Side-chain replacements in a minibinder against an S1C family serine protease

Target, an alphaproteobacterial S1C family serine protease (possibly a single domain): ILDDLARGRSPHPARPWLGVFAQEMENHVVVVGISPKGPAARAEIKPGDLILAVDGKPVSDLTEFYAVMWSLGEAGVTVPLKILREGDAFEVEVRSMDRNALLKKRRLN

Starting binder, 74 residues: MSRYEREILRIAEEFAKKYPDRAYFFEEVEDLVNNNQLIPALALVEFLIHDANDSERESFKRLKKLVEEAIRNQ

Computed backbone of the complex, before any changes:
Amino acid sequence: ILDDLARGRSPHPARPWLGVFAQEMENHVVVVGISPKGPAARAEIKPGDLILAVDGKPVSDLTEFYAVMWSLGEAGVTVPLKILREGDAFEVEVRSMDRNALLKKRRLN
Amino acid sequence: MSRYEREILRIAEEFAKKYPDRAYFFEEVEDLVNNNQLIPALALVEFLIHDANDSERESFKRLKKLVEEAIRNQ
Repeated sequence: ILDDLARGRSPHPARPWLGVFAQEMENHVVVVGISPKGPAARAEIKPGDLILAVDGKPVSDLTEFYAVMWSLGEAGVTVPLKILREGDAFEVEVRSMDRNALLKKRRLN
Repeated sequence: MSRYEREILRIAEEFAKKYPDRAYFFEEVEDLVNNNQLIPALALVEFLIHDANDSERESFKRLKKLVEEAIRNQ
């Protein structure tokens, strides 16, 4: 109980982060950019991809996209995405990161 | 560079110092604006707004509006 009260001063829970810069366009979630060192870059997600679903749940705006993704667990959880690229639909699994992981000091040059 | 882009850079630099747990993202906003990638910058600010707590959300929305103005004035 005392430890729970002290936790009111702890950092917020780490939310899943994919390194995707996304916009909503006409009821679609469109990838418009990729953080170059993030999980989406490693998963070869590309600008122009549409994200059709997260964990099998269709998404049509950013609120749905983030809400479903963040409901899957904490950072490190694998986020299944259904992608539409150039007319082809496929599924990719993206291992999420802590949104703060890239704040850590760079390894010595 | 437009007056909106200069203001975005100033605010992003300020926010990187004010919100150190998001400093990487504000630095990335600066990089995107400096490389004339305003649409990805807007998308990143949108993410920051969705991730924001109540006390910081309005400040991040102000940044969003500046990016939208920069896009309109390209």

The site on the target combined strand residues Phe21, Ala22 and Val32, loop residues Arg15, Trp17, Ser35 and Arg99, and helical residues Leu62, Tyr66, Trp70, Leu102 and Leu103. The starting binder met it mainly through helices 2 and 3. All structures and binding effects described here were computed, not measured. Each variant was made from, and compared with, the best design at that point, termed the parent sequence.

Variant 1. Changing arginine 22 to histidine and leucine 32 to phenylalanine produced a predicted gain. In a binder loop, Arg22 had only grazed target Arg99, whereas His22 hydrogen-bonded to it, possibly also relieving repulsion between positive charges. On helix 2, Phe32 lay against target Phe21, as the leucine had. New contacts also joined the backbone of binder Asp21 to target Arg99, binder Glu28 to target Ser35, and binder Pro40 to target Val32. The replacements could not be credited separately, and both were carried forward.

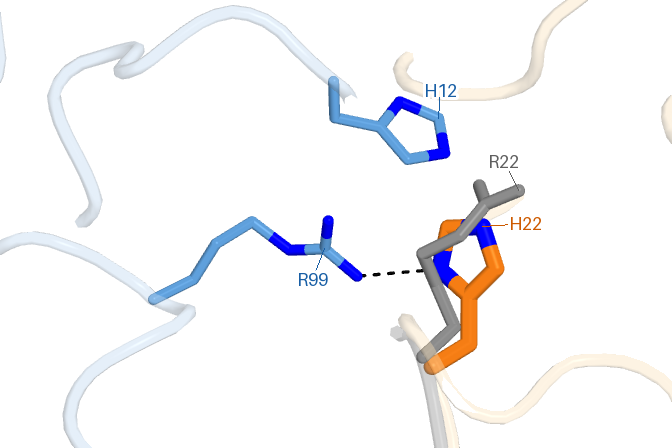
Arginine 22 to histidine, with the old side chain in gray, the new one in orange, and target His12 and Arg99 in blue. Dashes in these pictures mark polar contacts in a single prediction; some don't hold up in repeat predictions, and the text doesn't count them.

Variant 2. Replacing glutamate 46 with asparagine caused a large predicted loss. Both side chains, on helix 3, made only marginal contact with target Leu62. The replacement removed a negative charge, but the contacts did not explain the result.

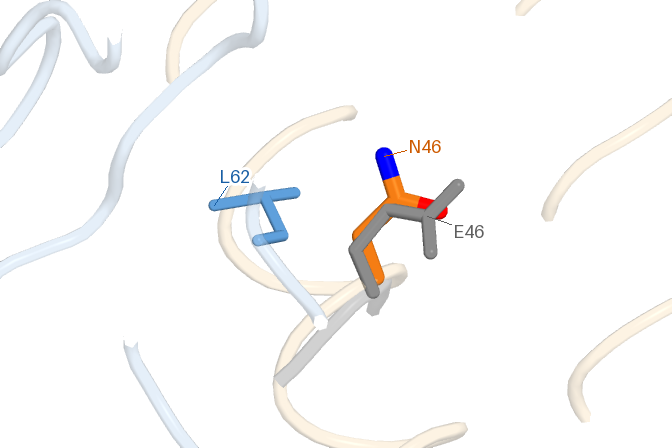
Glutamate 46 to asparagine, beside target Leu62.

Variant 3. The change of tyrosine 24 to histidine underperformed in silico. From helix 2, the tyrosine had hydrogen-bonded to target Ser35 and packed against target Leu102; the histidine rested on target Leu103 instead. Binder Phe47 also lost contact with target Phe21. The smaller ring may have been unable to span the same surface.

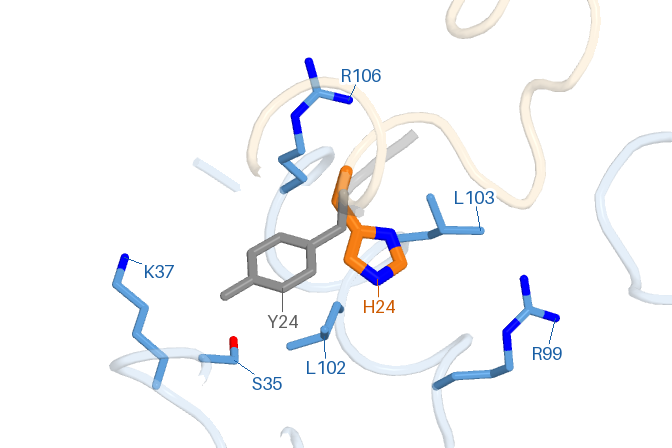
Tyrosine 24 to histidine, with target residues including Ser35, Leu102 and Leu103.

Variant 4. With aspartate 51 changed to leucine, the modelled interface deteriorated severely. This helix 3 aspartate had formed salt bridges with target Arg15 and Arg99, and without it the binder could not be placed reliably. Leucine offered nothing to balance those positive charges, a likely cause of the loss.

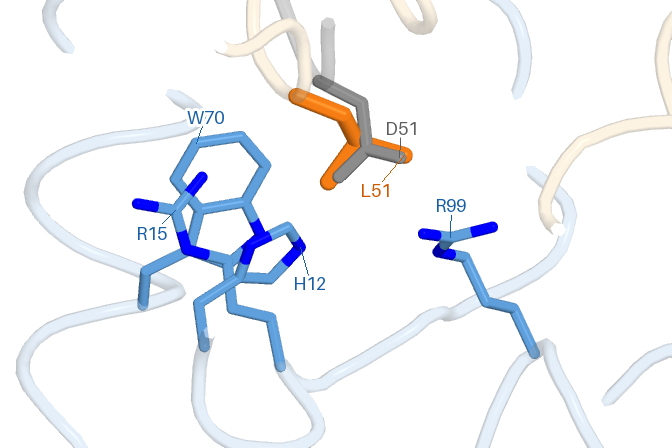
Aspartate 51 to leucine, among target His12, Arg15, Trp70 and Arg99.

Variant 5. Changing tyrosine 24 to leucine gave a predicted loss. Like histidine, leucine contacted target Leu103 in place of Ser35 and Leu102. Packing was also lost between binder Glu28 and target Ser35, binder Pro40 and target Val32, and binder Phe47 and target Phe21. Since polar and nonpolar substitutes both fell short, the reach of the tyrosine probably mattered.

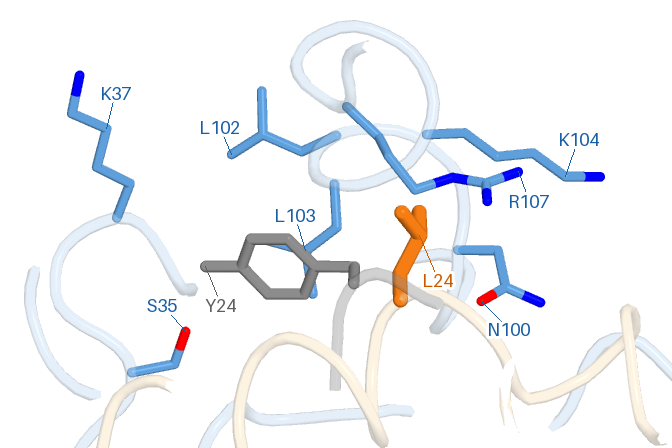
Tyrosine 24 to leucine, with target residues including Ser35, Leu102 and Leu103.

Variant 6. Alanine 23 to serine, combined with phenylalanine 25 to lysine, underperformed by a wide margin in silico. On helix 2, Ala23 had just brushed target Leu103, while Phe25 had lain against target Trp17 and Arg99. The variant yielded no dependable bound structure. A positive lysine between an aromatic ring and an arginine was a plausible liability, although the serine may have contributed.

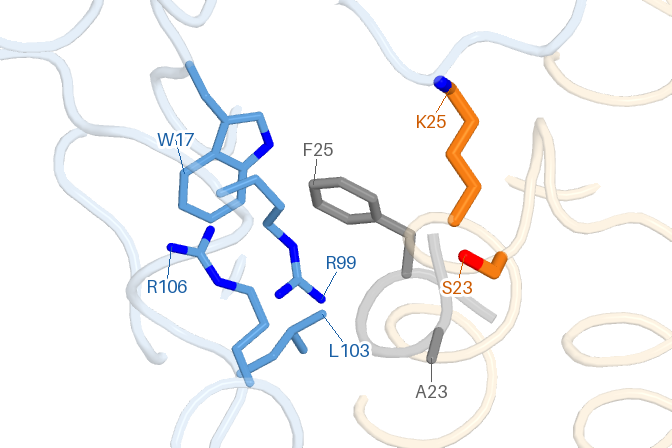
Phenylalanine 25 to lysine and alanine 23 to serine, with target Trp17, Arg99, Leu103 and Arg106.

Variant 7. Changing phenylalanine 25 to tryptophan and phenylalanine 47 to leucine led to a large predicted loss. Phe25 had contacted target Trp17 and Arg99, and Phe47, on helix 3, had contacted target Trp17, Phe21 and Tyr66. The placement of the binder became uncertain. Crowding by the tryptophan or reduced coverage by the leucine could have been responsible, but the two were not separated.

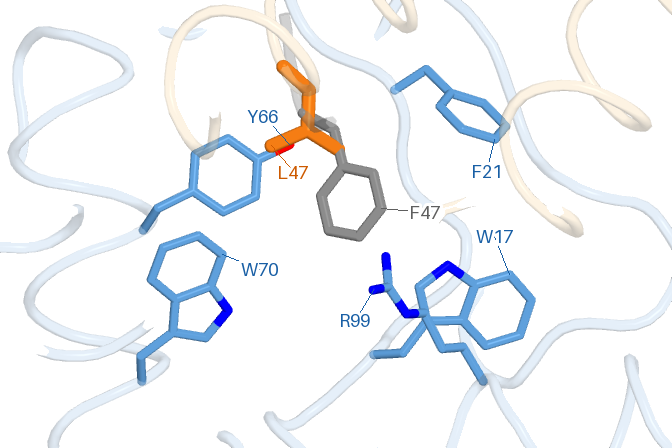
Phenylalanine 47 to leucine, with target Trp17, Phe21, Tyr66, Trp70 and Arg99.

Variant 8. The replacement of histidine 22 with tyrosine outperformed the parent sequence in silico. The histidine's hydrogen bond to target Arg99 gave way to packing against the same residue. Aromatic rings often lie favorably along arginine side chains, and the broader ring may have more than repaid the lost bond. Tyr22 was carried forward.

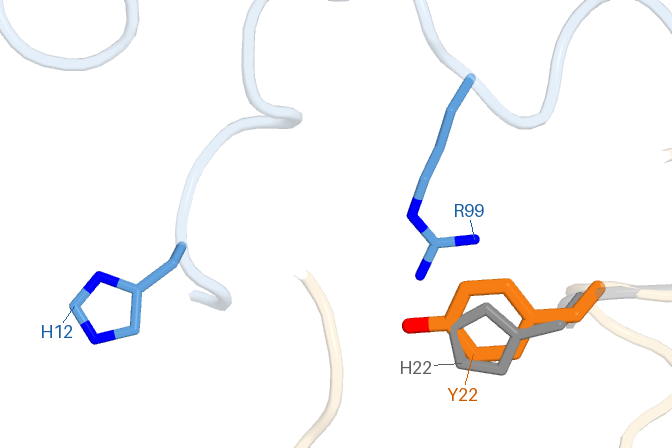
Histidine 22 to tyrosine, beside target His12 and Arg99.

Variant 9. When glutamate 28 was changed to glutamine, the modelled interface deteriorated. The amide, on helix 2, preserved the hydrogen bond to target Ser35 but not the packing against it, and the backbone of binder Asp21 lost its bond to target Arg99. A charged carboxylate may have been a better partner for the serine hydroxyl than a neutral amide of similar size.

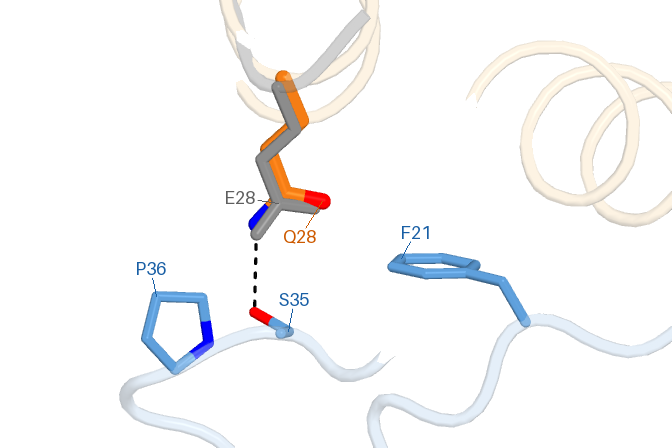
Glutamate 28 to glutamine, with target Phe21, Ser35 and Pro36.

Variant 10. A large predicted loss followed the change of alanine 43 to valine. The alanine, on helix 3, had sat against the target strand at Phe21 and Ala22, and no trustworthy arrangement of the complex emerged with valine. The branched side chain was probably too bulky for this close approach, and valine is also less favorable in helices.

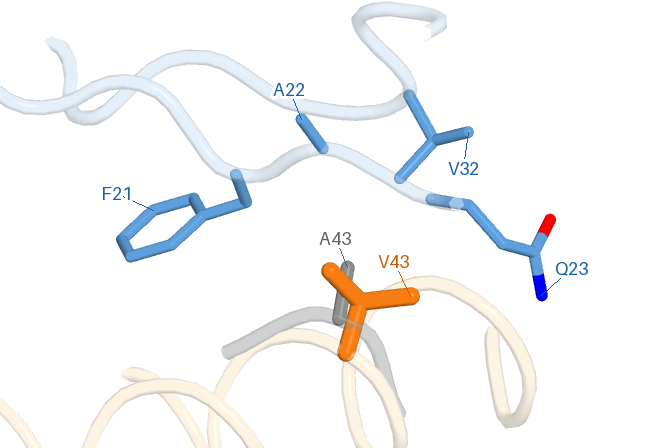
Alanine 43 to valine, with target Phe21, Ala22, Gln23 and Val32.

Variant 11. Changing glutamate 27 to arginine and phenylalanine 32 to tyrosine left predicted binding essentially unchanged. On helix 2, the salt bridge from Glu27 to target Arg106 was replaced by a close approach of like charges. Tyr32 still packed on target Phe21 and added a hydrogen bond to the backbone of target Ile34. These effects may have cancelled, or both may have been small; neither replacement was retained.

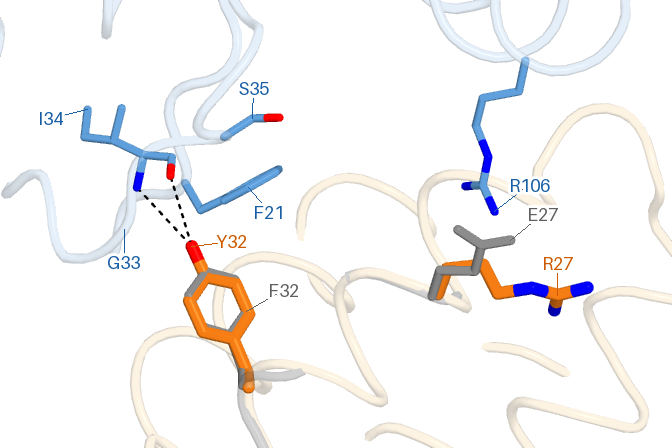
Phenylalanine 32 to tyrosine and glutamate 27 to arginine, with target residues including Phe21, Ile34 and Arg106.

Variant 12. With phenylalanine 25 changed to leucine, the modelled interface improved. Leucine kept the contact with target Trp17 but not that with target Arg99. The backbones of binder Pro20 and Ala23 gained hydrogen bonds to target Asn100, and binder Tyr22 packed against target His12. These additions apparently outweighed the loss of binder Tyr24's bond to target Ser35 and of packing by binder Phe47 on target Phe21 and binder Asp51 on target Arg99. A smaller hydrophobic side chain may have let the neighboring loop settle closer to the target. Leu25 was carried forward.

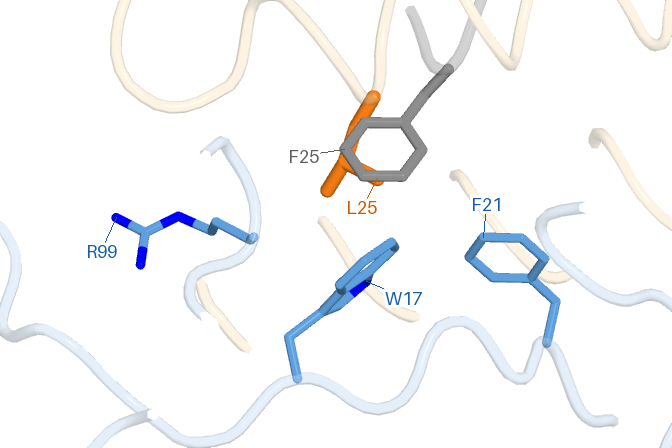
Phenylalanine 25 to leucine, with target Trp17, Phe21 and Arg99.

Variant 13. Shortening glutamate 28 to aspartate resulted in a predicted loss. Aspartate hydrogen-bonded to target Ser35 without packing against it. Binder Leu25 gained contact with target Phe21, but the recently acquired contacts with target Asn100 and His12 disappeared. The shorter side chain may have shifted helix 2; together with the glutamine result, this suggested that both length and charge counted.

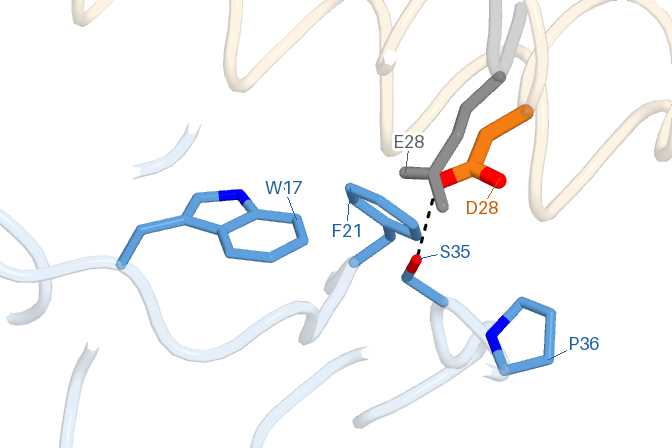
Glutamate 28 to aspartate, with target Trp17, Phe21, Ser35 and Pro36.

Variant 14. Glutamate 28 to aspartate, paired with leucine 44 to valine, underperformed in silico. Asp28 bonded to target Ser35 and touched target Phe21, while Val44, on helix 3, maintained the leucine's contact with Phe21. The contacts with target Asn100 and His12 were again lost. The aspartate alone had behaved similarly, so the valine showed no clear effect of its own.

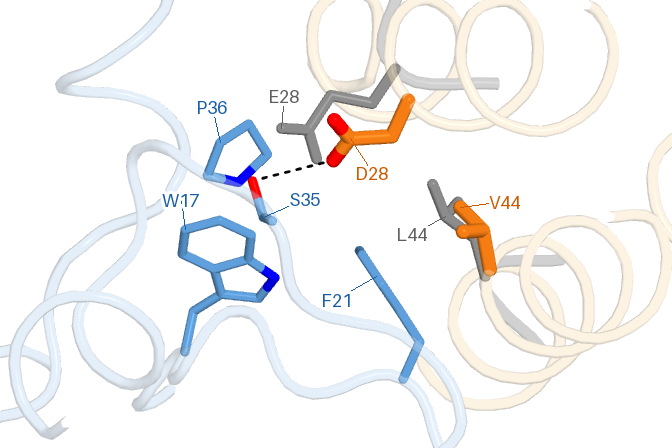
Glutamate 28 to aspartate and leucine 44 to valine, with target Trp17, Phe21, Ser35 and Pro36.

Variant 15. Changing glutamate 46 to asparagine and phenylalanine 47 to glutamate was roughly neutral in silico. Asn46 gave up the marginal contact with target Leu62. Glu47 packed against target Tyr66 but, unlike the phenylalanine, not against Trp17, and binder Asp51 lost its backbone hydrogen bond to target Arg15. The contacts did not explain this tolerance, given the large predicted loss with Asn46 alone. Glu47 may have restored a useful negative charge, although the parent sequence had also changed since then. Neither replacement was kept.

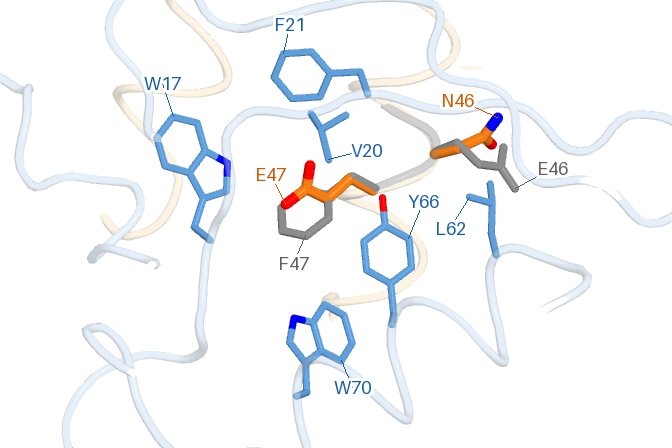
Phenylalanine 47 to glutamate and glutamate 46 to asparagine, with target residues including Trp17, Leu62 and Tyr66.

Variant 16. Replacing proline 20 with arginine made no appreciable difference to the modelled interface. This loop position hydrogen-bonded to target Asn100 through its backbone in both cases, which probably explained why the side chain mattered little. The proline was retained.

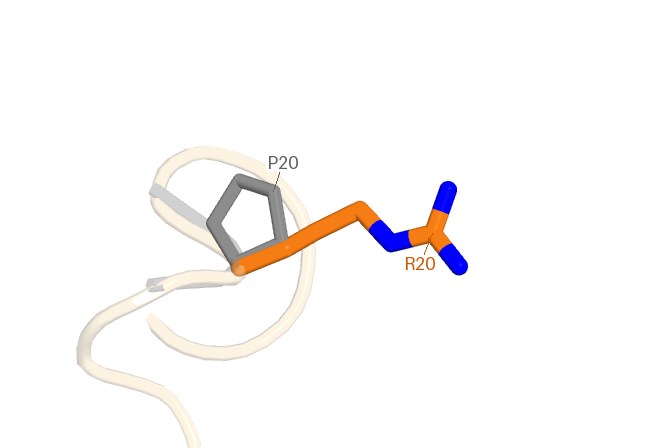
Proline 20 to arginine, with no target residue near enough to be drawn.

Variant 17. The modelled interface deteriorated sharply on changing leucine 44 to glutamine. Glutamine still touched target Phe21, but binder Glu28 and Pro40 no longer packed against target Ser35 and Gly33, respectively. A backbone bond to target Asn100 was lost at binder Ala23 and gained at binder Asp21. A polar amide was probably ill suited to an aromatic surface that had accepted leucine and, apparently, valine.

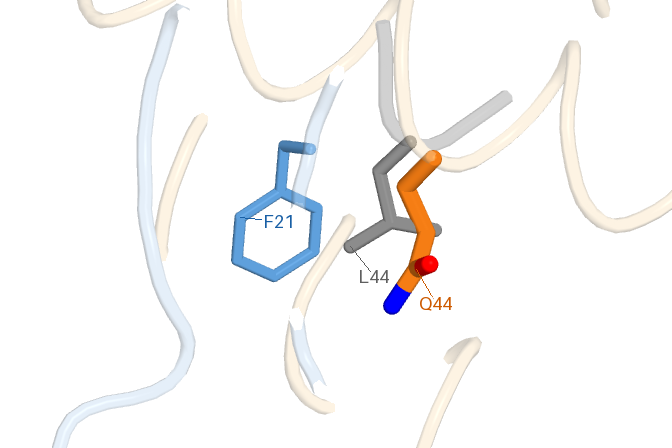
Leucine 44 to glutamine, beside target Phe21.

Variant 18. Changing aspartate 51 to asparagine and alanine 52 to glutamate brought a large predicted loss. Asn51 packed against target Tyr66 and Trp70 but lacked the salt bridges to target Arg15 and Arg99 and the backbone bond to Arg15. In the adjoining loop, where alanine had only skimmed target His12, Glu52 formed its own salt bridge with Arg99. Binder Phe47 regained target Phe21, but the contacts of binder Pro20 and Ala23 with target Asn100, and of binder Tyr22 with target His12, were lost. Although the replacements were not separated, the result agreed with the leucine variant in suggesting a need for negative charge at position 51 itself.

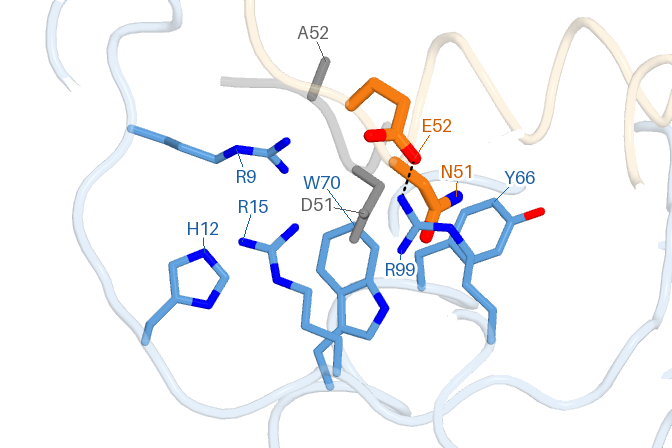
Aspartate 51 to asparagine and alanine 52 to glutamate, with target residues including Arg15, Tyr66, Trp70 and Arg99.

The best design overall was variant 12, which differed from the start by arginine 22 to tyrosine, phenylalanine 25 to leucine and leucine 32 to phenylalanine. It showed a large predicted gain over the starting binder, and its interface was modelled with confidence.

Final binder: MSRYEREILRIAEEFAKKYPDYAYLFEEVEDFVNNNQLIPALALVEFLIHDANDSERESFKRLKKLVEEAIRNQ

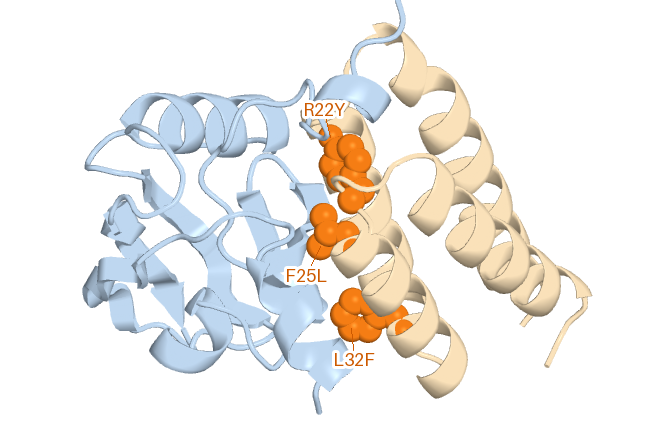
The final complex, with the target in pale blue, the binder in pale orange, and side chains that differ from the start as orange spheres.

Taken together, the predictions favored a binder that covered target Phe21 and Trp17 with hydrophobic side chains of suitable size and met the nearby arginines with complementary groups. Around target Phe21, they favored a small alanine at binder position 43 and a nonpolar residue at 44, with phenylalanine at 32, whose contribution was never isolated. Against target Trp17, leucine was preferred to phenylalanine at binder position 25, accompanied by backbone bonds to target Asn100. The favored aromatic residues were tyrosine at binder position 22, against target Arg99 and His12, and tyrosine at 24, across target Trp17, Leu102 and Leu103. The favored acidic residues were aspartate at binder position 51, for target Arg15 and Arg99, and glutamate at 28, for target Ser35.

Binder position 20 tolerated a very different side chain, whereas the requirements at 27, 46 and 47 remained unresolved. The predictions argued against removing the charge at 51, shortening or neutralizing Glu28, shrinking Tyr24, adding bulk at 43, placing a polar amide at 44, or introducing asparagine alone at 46. Lysine and tryptophan at 25 also appeared best avoided, although each was tested only alongside another replacement.